Reading a two-helix minibinder against a Plesiomonas shigelloides invasion family protein, swap by swap

The residue that stands out at this site is a tryptophan, a broad, flat aromatic side chain on a helical surface that otherwise mixes greasy patches with polar and positively charged residues. The target is an invasion family protein from Plesiomonas shigelloides, and the sequence used here may be one domain of it. The binder is a 64-residue minibinder. Every verdict on binding below comes from a computed prediction about the interface, and the structures are models too; none of it is measured.

Target sequence: MFDAGYTEQAVPAAEMQYCISMASRLYNVPGILLKAISQVEGGKKGTISKNSNGSYDLGPMQINTIHLPRLEAQFPGLTWKALASNTCLNVAVAGALLREHLTQCQEDVWCAVGNYHSKTPKYHITYRTKVVNAYLSLLIAKQNKNTAKKARPRPDTQS
Starting binder: MSKREIRKISMLIFLNEILEMLQKDLREIIERGDIDSSEDREQIRELVKGMFKTIELFYDELSD

Backbone model:
């Protein structure tokens, strides 16, 4: 299952942010959470990653092909090729999947994030730990981006 | 209560929940007793990094 055009392209930051904000509004999921997931997944436009069980992870959010039959029914006209190469479609599908897990987890964010990857405890916990770290890094970066760097107490500077 | 105060309290609660989750995950690895595997050591490192970031954010939120 390969796209005839194998070229992977990094997603420009502005495009990714736009697609995340759209998916966030459409599925009522936190945009920063989708951004953290995108950083952990590390996919690009056109990325096709083969898994050991014969499935593939597609595009910027690394959407697994096991979801294709259901996604094709839910989104008429959706193809694996479009899913791999269309950033906003890929991110929207990730948002839809994350919303399903949030509902199943009674809005427990980290339950949903872990289940997004795997319900097997080892893989669930490993994945959500990576996403938590990405999420926290994004919060820290947001504070620093405000150009008013707030001094944190440090023993050597704030005694 | 102002909208700003509600947002701050909600953030502190959320950060505390993250800290509790990371601590529970760390305890489970330690109680399993196989701390010498490279996989478990890497997972512990990631958990501790998350705890540092969470505490840092929690502290910063109280400073404002």
């Amino acid at each position: 299952m390969f796209d005839a055009g194998y070229t992977e392209q990094a997603v420009p930051a502005a495009e990714m942010q736009y697609c995340i904000s759209m998916a966030s509004r459409l599925y009522n999921v936190p945009g920063i959470l989708l951004k953290a997931i995108s950083q952990v997944e590390g996919g690009k436009k056109g990325t096709i990653s083969k898994n050991s069980n014969g499935s593939y992870d597609l595009g910027p959010m690394q959407i697994n092909t096991i979801h294709l039959p259901r996604l094709e029914a839910q989104f008429p006209g959706l193809t694996w090729k479009a899913l791999a190469s269309n950033t906003c479609l890929n991110v929207a599908v990730a948002g839809a999947l994350l919303r399903e897990h949030l509902t199943q987890c009674q809005e427990d964010v980290w339950c949903a994030v872990g289940n997004y990857h795997s319900k097997t405890p080892k893989y669930h916990i490993t994945y959500r730990t990576k996403v938590v770290n990405a999420y926290l890094s994004l919060l820290i970066a947001k504070q620093n981006k405000n150009t008013a760097k707030k001094a944190r107490p440090r023993p050597d500077t704030q005694s | 209560m102002s909208k700003r105060e509600i947002r701050k309290i909600s953030m502190l609660i959320f950060l505390n929940e993250i800290l509790e989750m990371l601590q529970k995950d760390l305890r489970e690895i330690i109680e399993r007793g196989d701390i010498d595997s490279s996989e478990d050591r890497e997972q512990i490192r990631e958990l501790v990094k998350g705890m540092f970031k969470t505490i840092e954010l929690f502290y910063d939120e109280l400073s404002d």

The tryptophan is target W110. In the starting model, F14, I18 and M21 on the binder's first helix all rest against it, with F14 also reaching target Y135. Further along that helix, L22 sits against target V132, while D25 contacts I125 and forms a salt bridge with R128. The second helix starts its contacts with E39, which is salt-bridged to target K122. Then come Q43 and L47 at T129, and the backbones of E46 and G50, which hydrogen-bond to N133. K53 hydrogen-bonds to N133 and S137 while lying along L136 and I140, and L57 covers L136, L139 and I140. Each round below tries one or more swaps on the incumbent, meaning the best design so far.

Round 1 is E46D, on the second helix. E46 meets target N133 through a backbone hydrogen bond, and the swap shortens the side chain while keeping its negative charge. The prediction hardly moves, so the incumbent stays. D46 makes the same backbone hydrogen bond, which probably explains the small effect: the contact doesn't depend on the side chain.

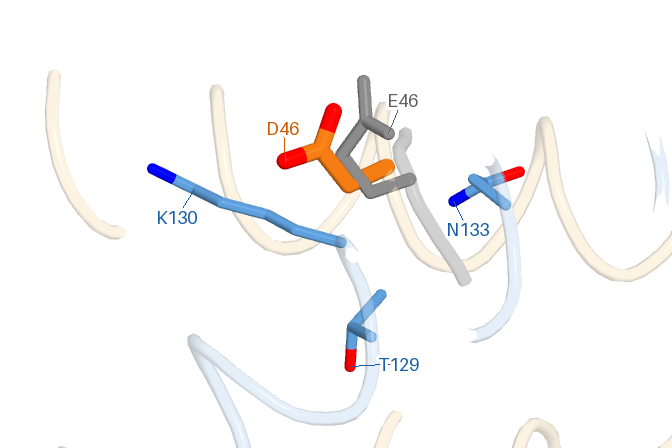
Close-up of E46D, with the old side chain in gray, the new one in orange and target residues T129, K130 and N133 in blue. Only one of the repeated predictions is pictured each time, with dashes for its possible hydrogen bonds; a bond that most other predictions lack is treated as absent in the text.

Round 2 is E17Y, on the first helix. E17 has no lasting contact with the target, so this puts an aromatic ring where a charged side chain was idle. The modelled interface comes out level with the incumbent, which is kept. Y17 does find partners, a hydrogen bond to target D108 and packing against W110, and I18 picks up Y135. The contacts don't explain why these additions bring no predicted gain.

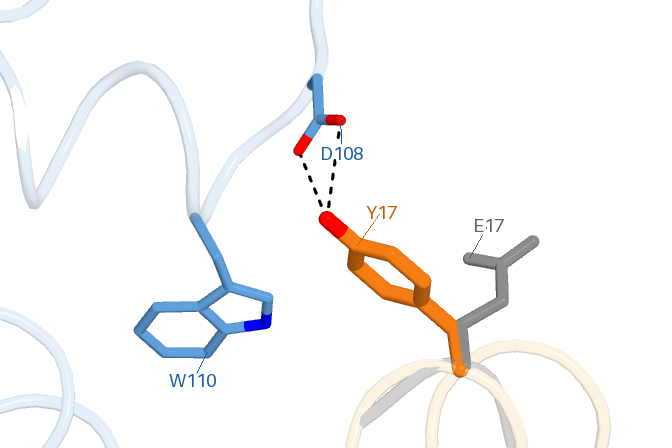
Close-up of E17Y beside target residues D108 and W110.

Round 3 combines D25W, E46Y and K49T. D25 holds the salt bridge to target R128 and touches I125, E46 has its backbone bond to N133, and K49 only grazes N133. Together the swaps are predicted to destabilize the complex severely, and the incumbent stays. The model no longer places the binder with any confidence, so there are no new contacts to read. Losing the negative charge opposite R128 may contribute, but the three swaps can't be separated.

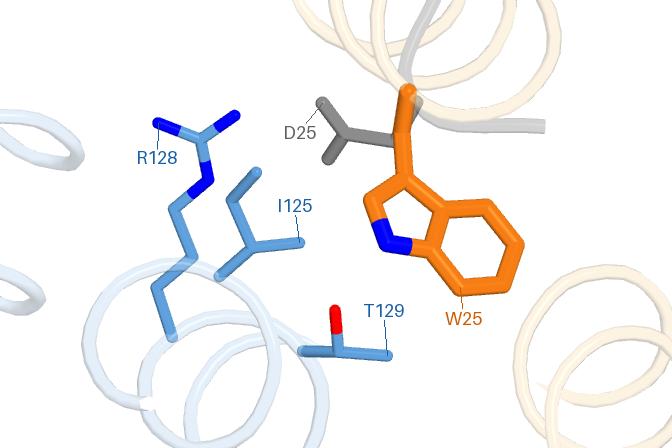
Close-up of D25W, laid onto the earlier design's pose, near target residues I125, R128 and T129.

Round 4 is Q43L, in the middle of the second helix. Q43 hydrogen-bonds to target T129, and leucine can't do that. Even so, the modelled interface improves, and Q43L is carried forward in the new incumbent. L43 now lies against both I125 and T129. The likely reason is that a greasy side chain suits the neighbourhood of I125 better than a polar amide does.

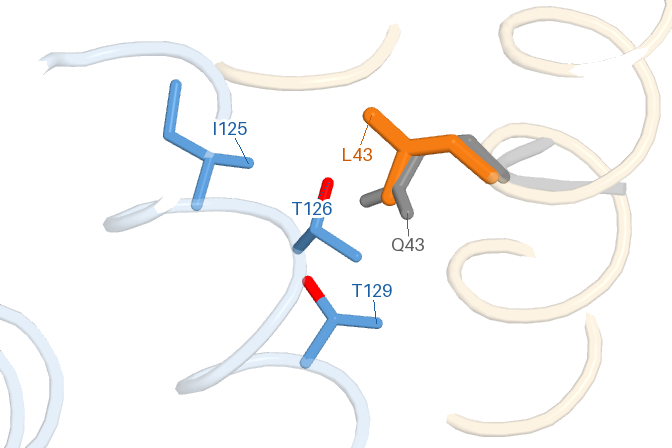
Close-up of Q43L with target residues I125, T126 and T129.

Round 5 brings E46R, K53L and L57N, all on the second helix. In the incumbent, E46 now bonds to target N133 through its side chain as well as its backbone. K53 bonds to N133 and S137 and covers L136 and I140, and L57 sits on L136, L139 and I140. The modelled interface deteriorates badly, so the incumbent is unchanged. The binder settles in a different pose: R46 bonds to the backbone of N133 and to S137 and touches L136, L53 rests on L139, I140 and Q143, and N57 only brushes L139. A polar asparagine in a greasy spot is a plausible part of the problem, though no single swap can be blamed.

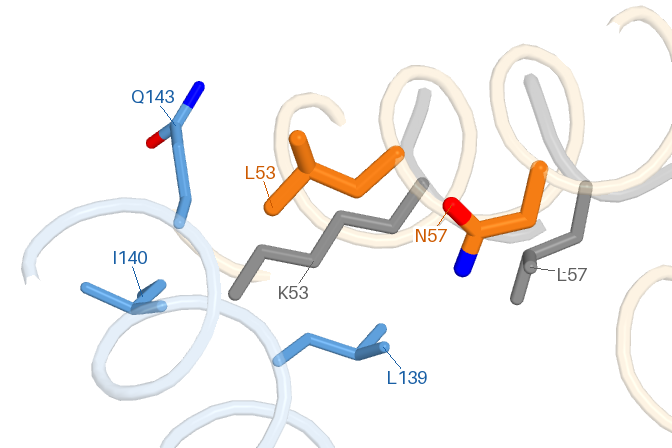
Close-up of K53L and L57N, with the old binder laid onto the new pose, around target residues L139, I140 and Q143.

Round 6 pairs I18L with L22W on the first helix. I18 rests on target W110, and L22 on V132. The pair is predicted to destabilize the complex, and the incumbent holds. The pose shifts again: L18 reaches both W110 and V132, but W22 has only a glancing contact with R128. Tryptophan may simply be too large for the place leucine fills, although the two swaps aren't tested apart.

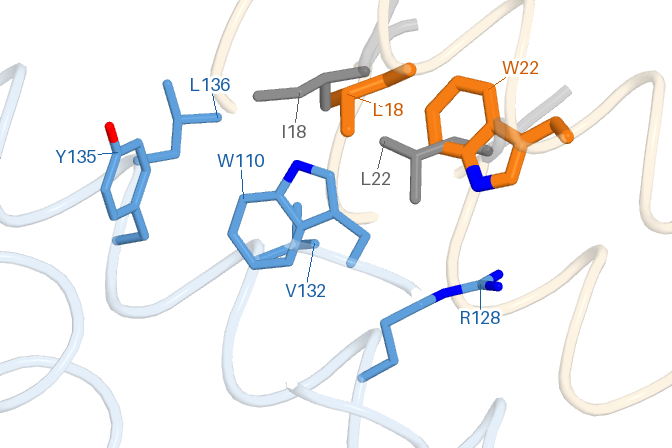
Close-up of I18L and L22W with target residues W110, R128, V132, Y135 and L136.

Round 7 is K53Y, a single swap at the lysine that bonds to target N133 and S137 and lies along L136 and I140. Here the modelled interface deteriorates, leaving the incumbent in place. Y53 still covers L136 and I140, but every hydrogen bond from this position is gone. The greasy contact survives and the polar one doesn't, so the lost hydrogen bonds are the likely cost.

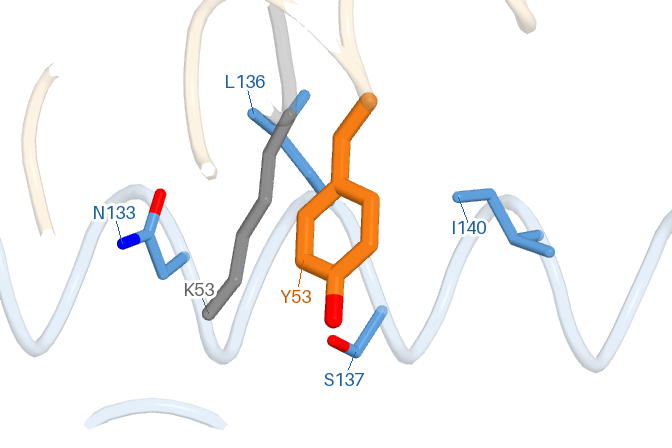
Close-up of K53Y with target residues N133, L136, S137 and I140.

Round 8 is M21Y. M21, on the first helix, lies between target W110 and R128. This one swap is predicted to destabilize the complex by a wide margin, and the incumbent remains. The model gives no trustworthy placement for the variant, so its contacts can't be read. One inference is that a rigid ring fits poorly where a flexible methionine sat.

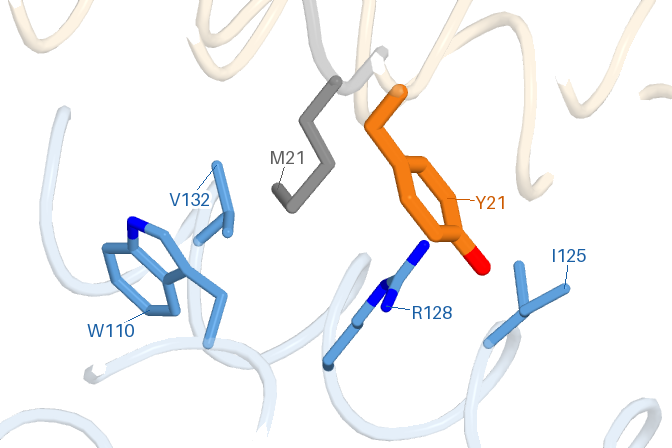
Close-up of M21Y, laid onto the earlier design's pose, near target residues W110, I125, R128 and V132.

Round 9 combines K49F, K53I and E61N. K49 rests against target N133, K53 makes its usual bonds to N133 and S137 over L136 and I140, and E61 only skims Q143. The computed result is far worse, and nothing is carried forward. F49 still lies against N133, I53 keeps L136 and I140 but has no hydrogen bonds, and N61 skims Q143 as before. The loss at 53 echoes K53Y and probably matters, but how much of the drop it explains is unknown.

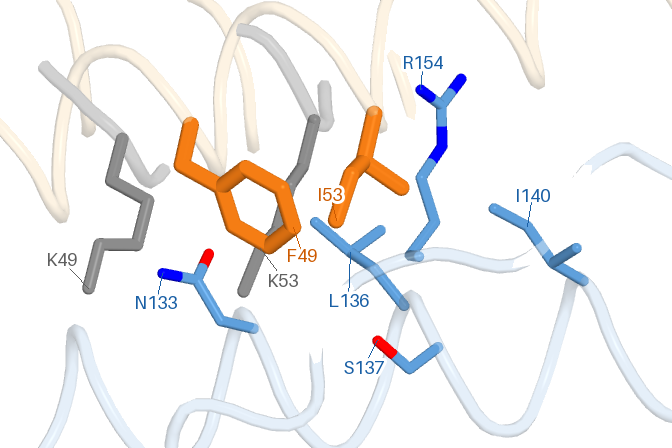
Close-up of K53I and K49F with target residues N133, L136, S137, I140 and R154.

Round 10 brings back E46D, now with D60N. E46 bonds to target N133 through backbone and side chain, while D60, near the end of the second helix, just brushes Q143. Together they are predicted to stabilize the complex, and both join the incumbent. D46 keeps only the backbone bond, N60 hydrogen-bonds to Q143 and rests against it, and I18 gains contact with L136. The new bond to Q143 is the likeliest source of the gain, especially as E46D alone was about neutral in the starting design, but D60N isn't tested by itself.

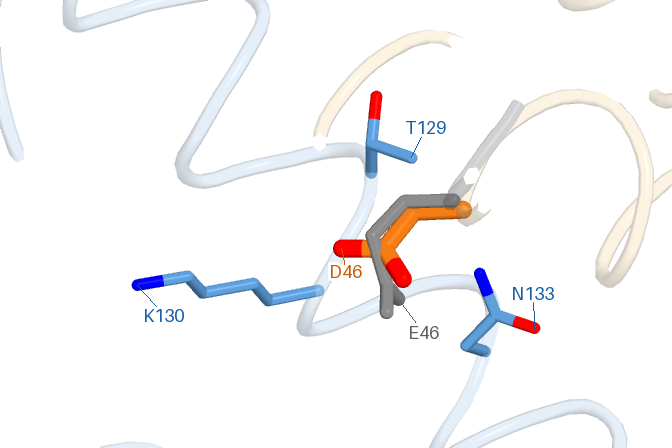
Close-up of E46D with target residues T129, K130 and N133.

Round 11 is L43A with D64Q. L43 covers target I125 and T129, and D64, in the loop at the binder's end, lightly touches K150. The modelled interface deteriorates, and the incumbent stays. A43 has no lasting contact, Q64 brushes Q143 instead of K150, and I18 loses L136. Alanine is probably too small to fill the space by I125, though D64Q came along with it.

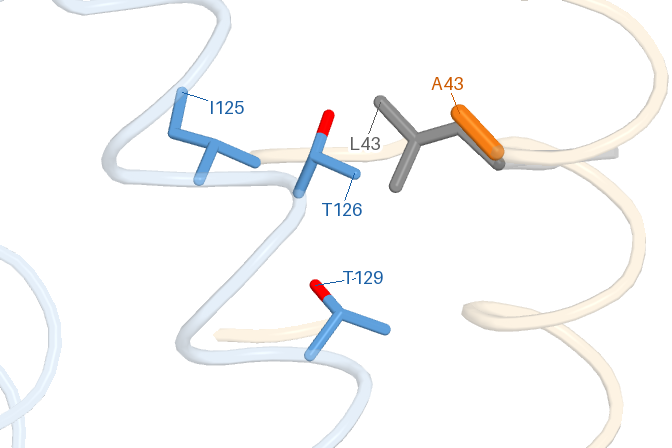
Close-up of L43A with target residues I125, T126 and T129.

Round 12 puts L22D, E39P and L43F together. L22 rests on target V132, E39 forms the salt bridge to K122, and L43 covers I125 and T129. The complex is predicted to be far less stable, so the incumbent is kept. The binder's position can't be modelled reliably, and no contacts can be compared. Proline tends to disrupt helices, which may be part of it, but the swaps aren't separated.

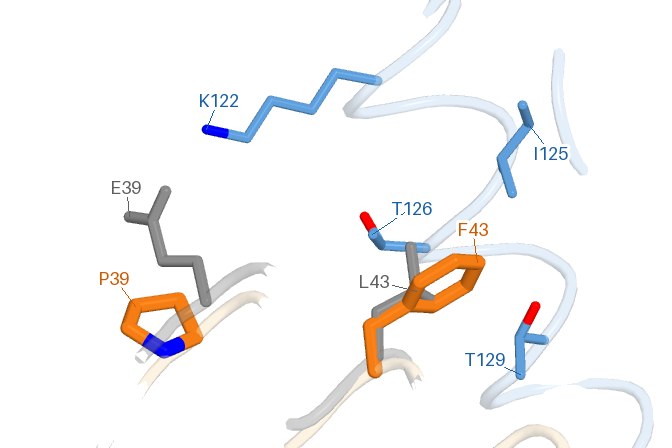
Close-up of L43F and E39P with target residues K122, I125, T126 and T129.

Round 13 returns to position 21 with M21F. M21 touches target W110 and R128, and phenylalanine is an aromatic swap without tyrosine's hydroxyl. It too is predicted to destabilize the complex, and the incumbent doesn't change. F21 keeps both W110 and R128, yet F14 and I18 lose their hold on W110. The bulkier ring probably crowds its neighbours.

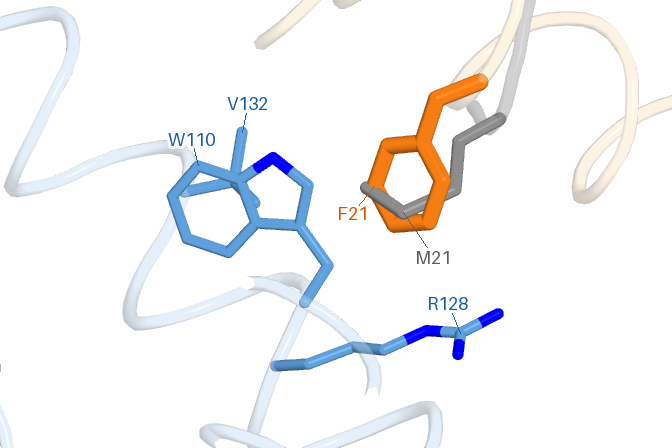
Close-up of M21F with target residues W110, R128 and V132.

Round 14 is L47R with K49M. L47 rests on target T129, and K49 has slight contact with N133. The modelled interface is much worse, and the incumbent survives. R47 merely grazes I125, T126 and T129, M49 still grazes N133, and L43 loses both I125 and T129. A charged side chain beside the greasy contact at I125 is a reasonable suspect, with K49M as an untested partner.

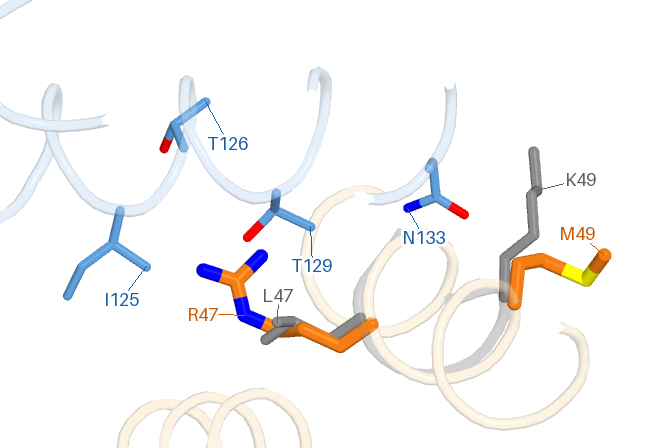
Close-up of L47R and K49M with target residues I125, T126, T129 and N133.

Round 15 pairs F14I with N60Y, one swap at each end of the interface. F14 covers target W110 and Y135, and N60 bonds to Q143 and rests on it. The prediction is about level, so neither swap is adopted. I14 has only a light touch on Y135, Y60 rests on Q143 without the hydrogen bond, and I18 gains Y135. The contacts don't show why these losses cost so little.

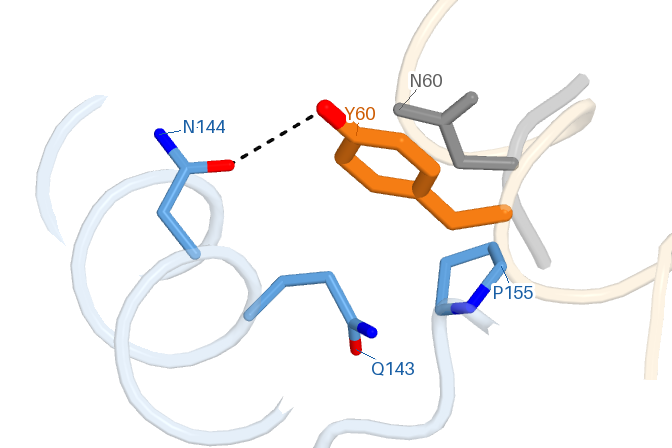
Close-up of N60Y with target residues Q143, N144 and P155.

Round 16 combines Q23I, L57V and E61T. Q23 has no lasting target contact, L57 covers target L136, L139, I140 and Q143, and E61 skims Q143. The modelled interface improves, and all three swaps enter the incumbent. I23 still has no lasting contact. V57 keeps L139 and I140 and gains a backbone hydrogen bond to Q143, T61 also hydrogen-bonds to Q143, and I18 trades L136 for Y135. The added bonds to Q143 are a likely reason, but no swap is isolated.

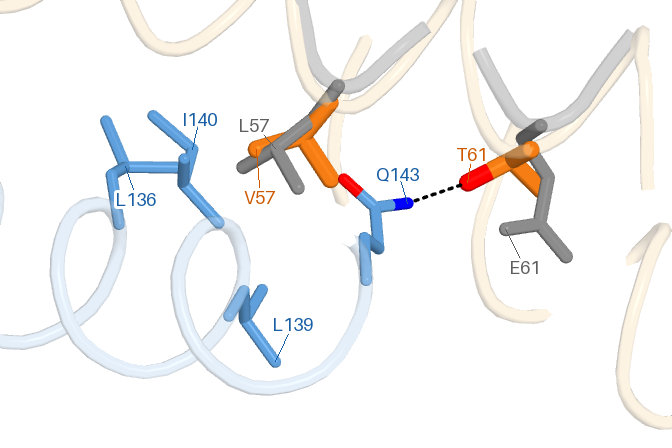
Close-up of L57V and E61T with target residues L136, L139, I140 and Q143.

Round 17 is K49E, T54L and N60T. K49 and T54 make only slight contact, with target N133 and L136 respectively, while N60 bonds to Q143 and rests on it. The set is predicted to be on a par with the incumbent, which stays. E49 and L54 touch the same residues just as lightly, T60 keeps Q143 but not the hydrogen bond, and I18 adds V132. Small gains and losses may cancel here, though the contacts can't settle it.

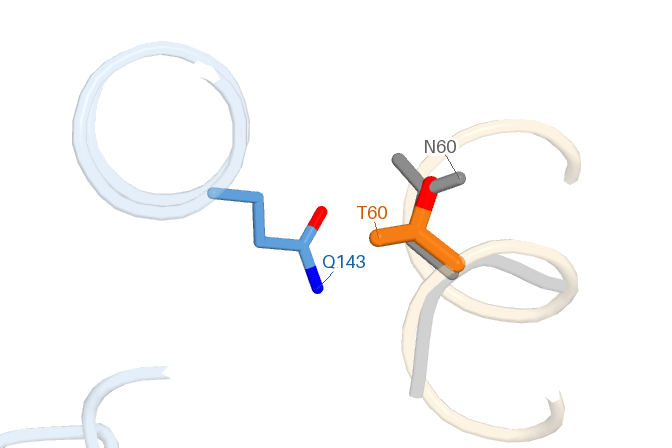
Close-up of N60T with target residue Q143.

Round 18 is K53R with E56L. K53 has its bonds to target N133 and S137 over L136 and I140, and E56 rests on I140. Computed binding is essentially unchanged, and the incumbent stands. R53 keeps a hydrogen bond to N133 and its cover of L136 and I140 but loses S137, while L56 still rests on I140. Arginine's positive charge and remaining bond may be why the change is tolerated.

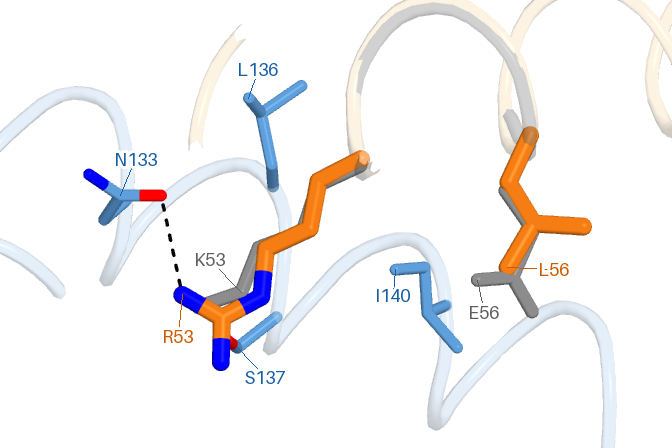
Close-up of K53R and E56L with target residues N133, L136, S137 and I140.

The best design overall is therefore the incumbent from round 16. It carries Q43L, then E46D and D60N, then Q23I, L57V and E61T, and its interface is predicted to be far better than the starting one.

Final binder: MSKREIRKISMLIFLNEILEMLIKDLREIIERGDIDSSEDRELIRDLVKGMFKTIEVFYNTLSD

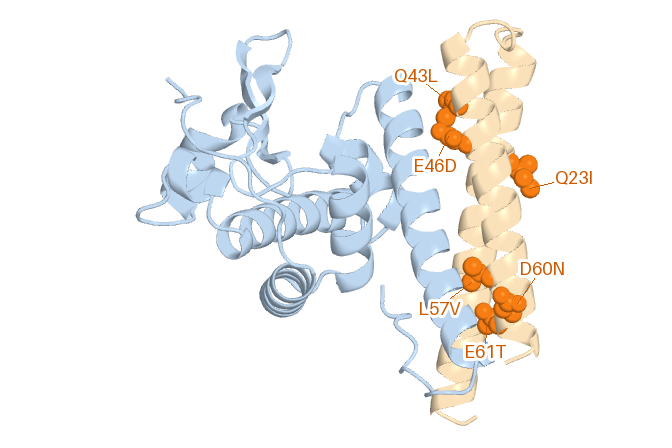
The whole final complex, with the target in pale blue, the binder in pale orange and the side chains that differ from the start as orange spheres.

So what does this target want from a binder? Around target W110, the predictions favor a compact greasy cluster from F14, I18 and M21. Methionine at 21 is the best-supported choice, since both aromatic swaps lose on their own. F14 looks less strict, because F14I came out level alongside N60Y. Next to V132, leucine at 22 is the safe choice, though its replacements were only tried in combinations.

At I125 and T129, position 43 favors leucine: glutamine is weaker in a direct comparison, and alanine and phenylalanine appear only in losing sets. L47 is best left greasy, as arginine there came with a large loss. Acids at 25 and 39 match the positive charges of R128 and K122, a sensible pairing that is never tested alone.

At N133, the backbones of positions 46 and 50 do the work, so aspartate or glutamate serves at 46. Position 53 wants a long, positively charged side chain that can both hydrogen-bond and lie along L136 and I140. Lysine does this, arginine seems tolerated, and tyrosine is worse by itself. Around L139, I140 and Q143, the predictions favor leucine or valine at 57, with small polar side chains such as N60 and T61 reaching Q143, though those gains came in groups.

What to avoid, on these predictions, is a bulky ring at 21, a side chain at 53 that can't hydrogen-bond to N133, and, with less certainty, polar or charged groups at the greasy positions 22, 47 and 57.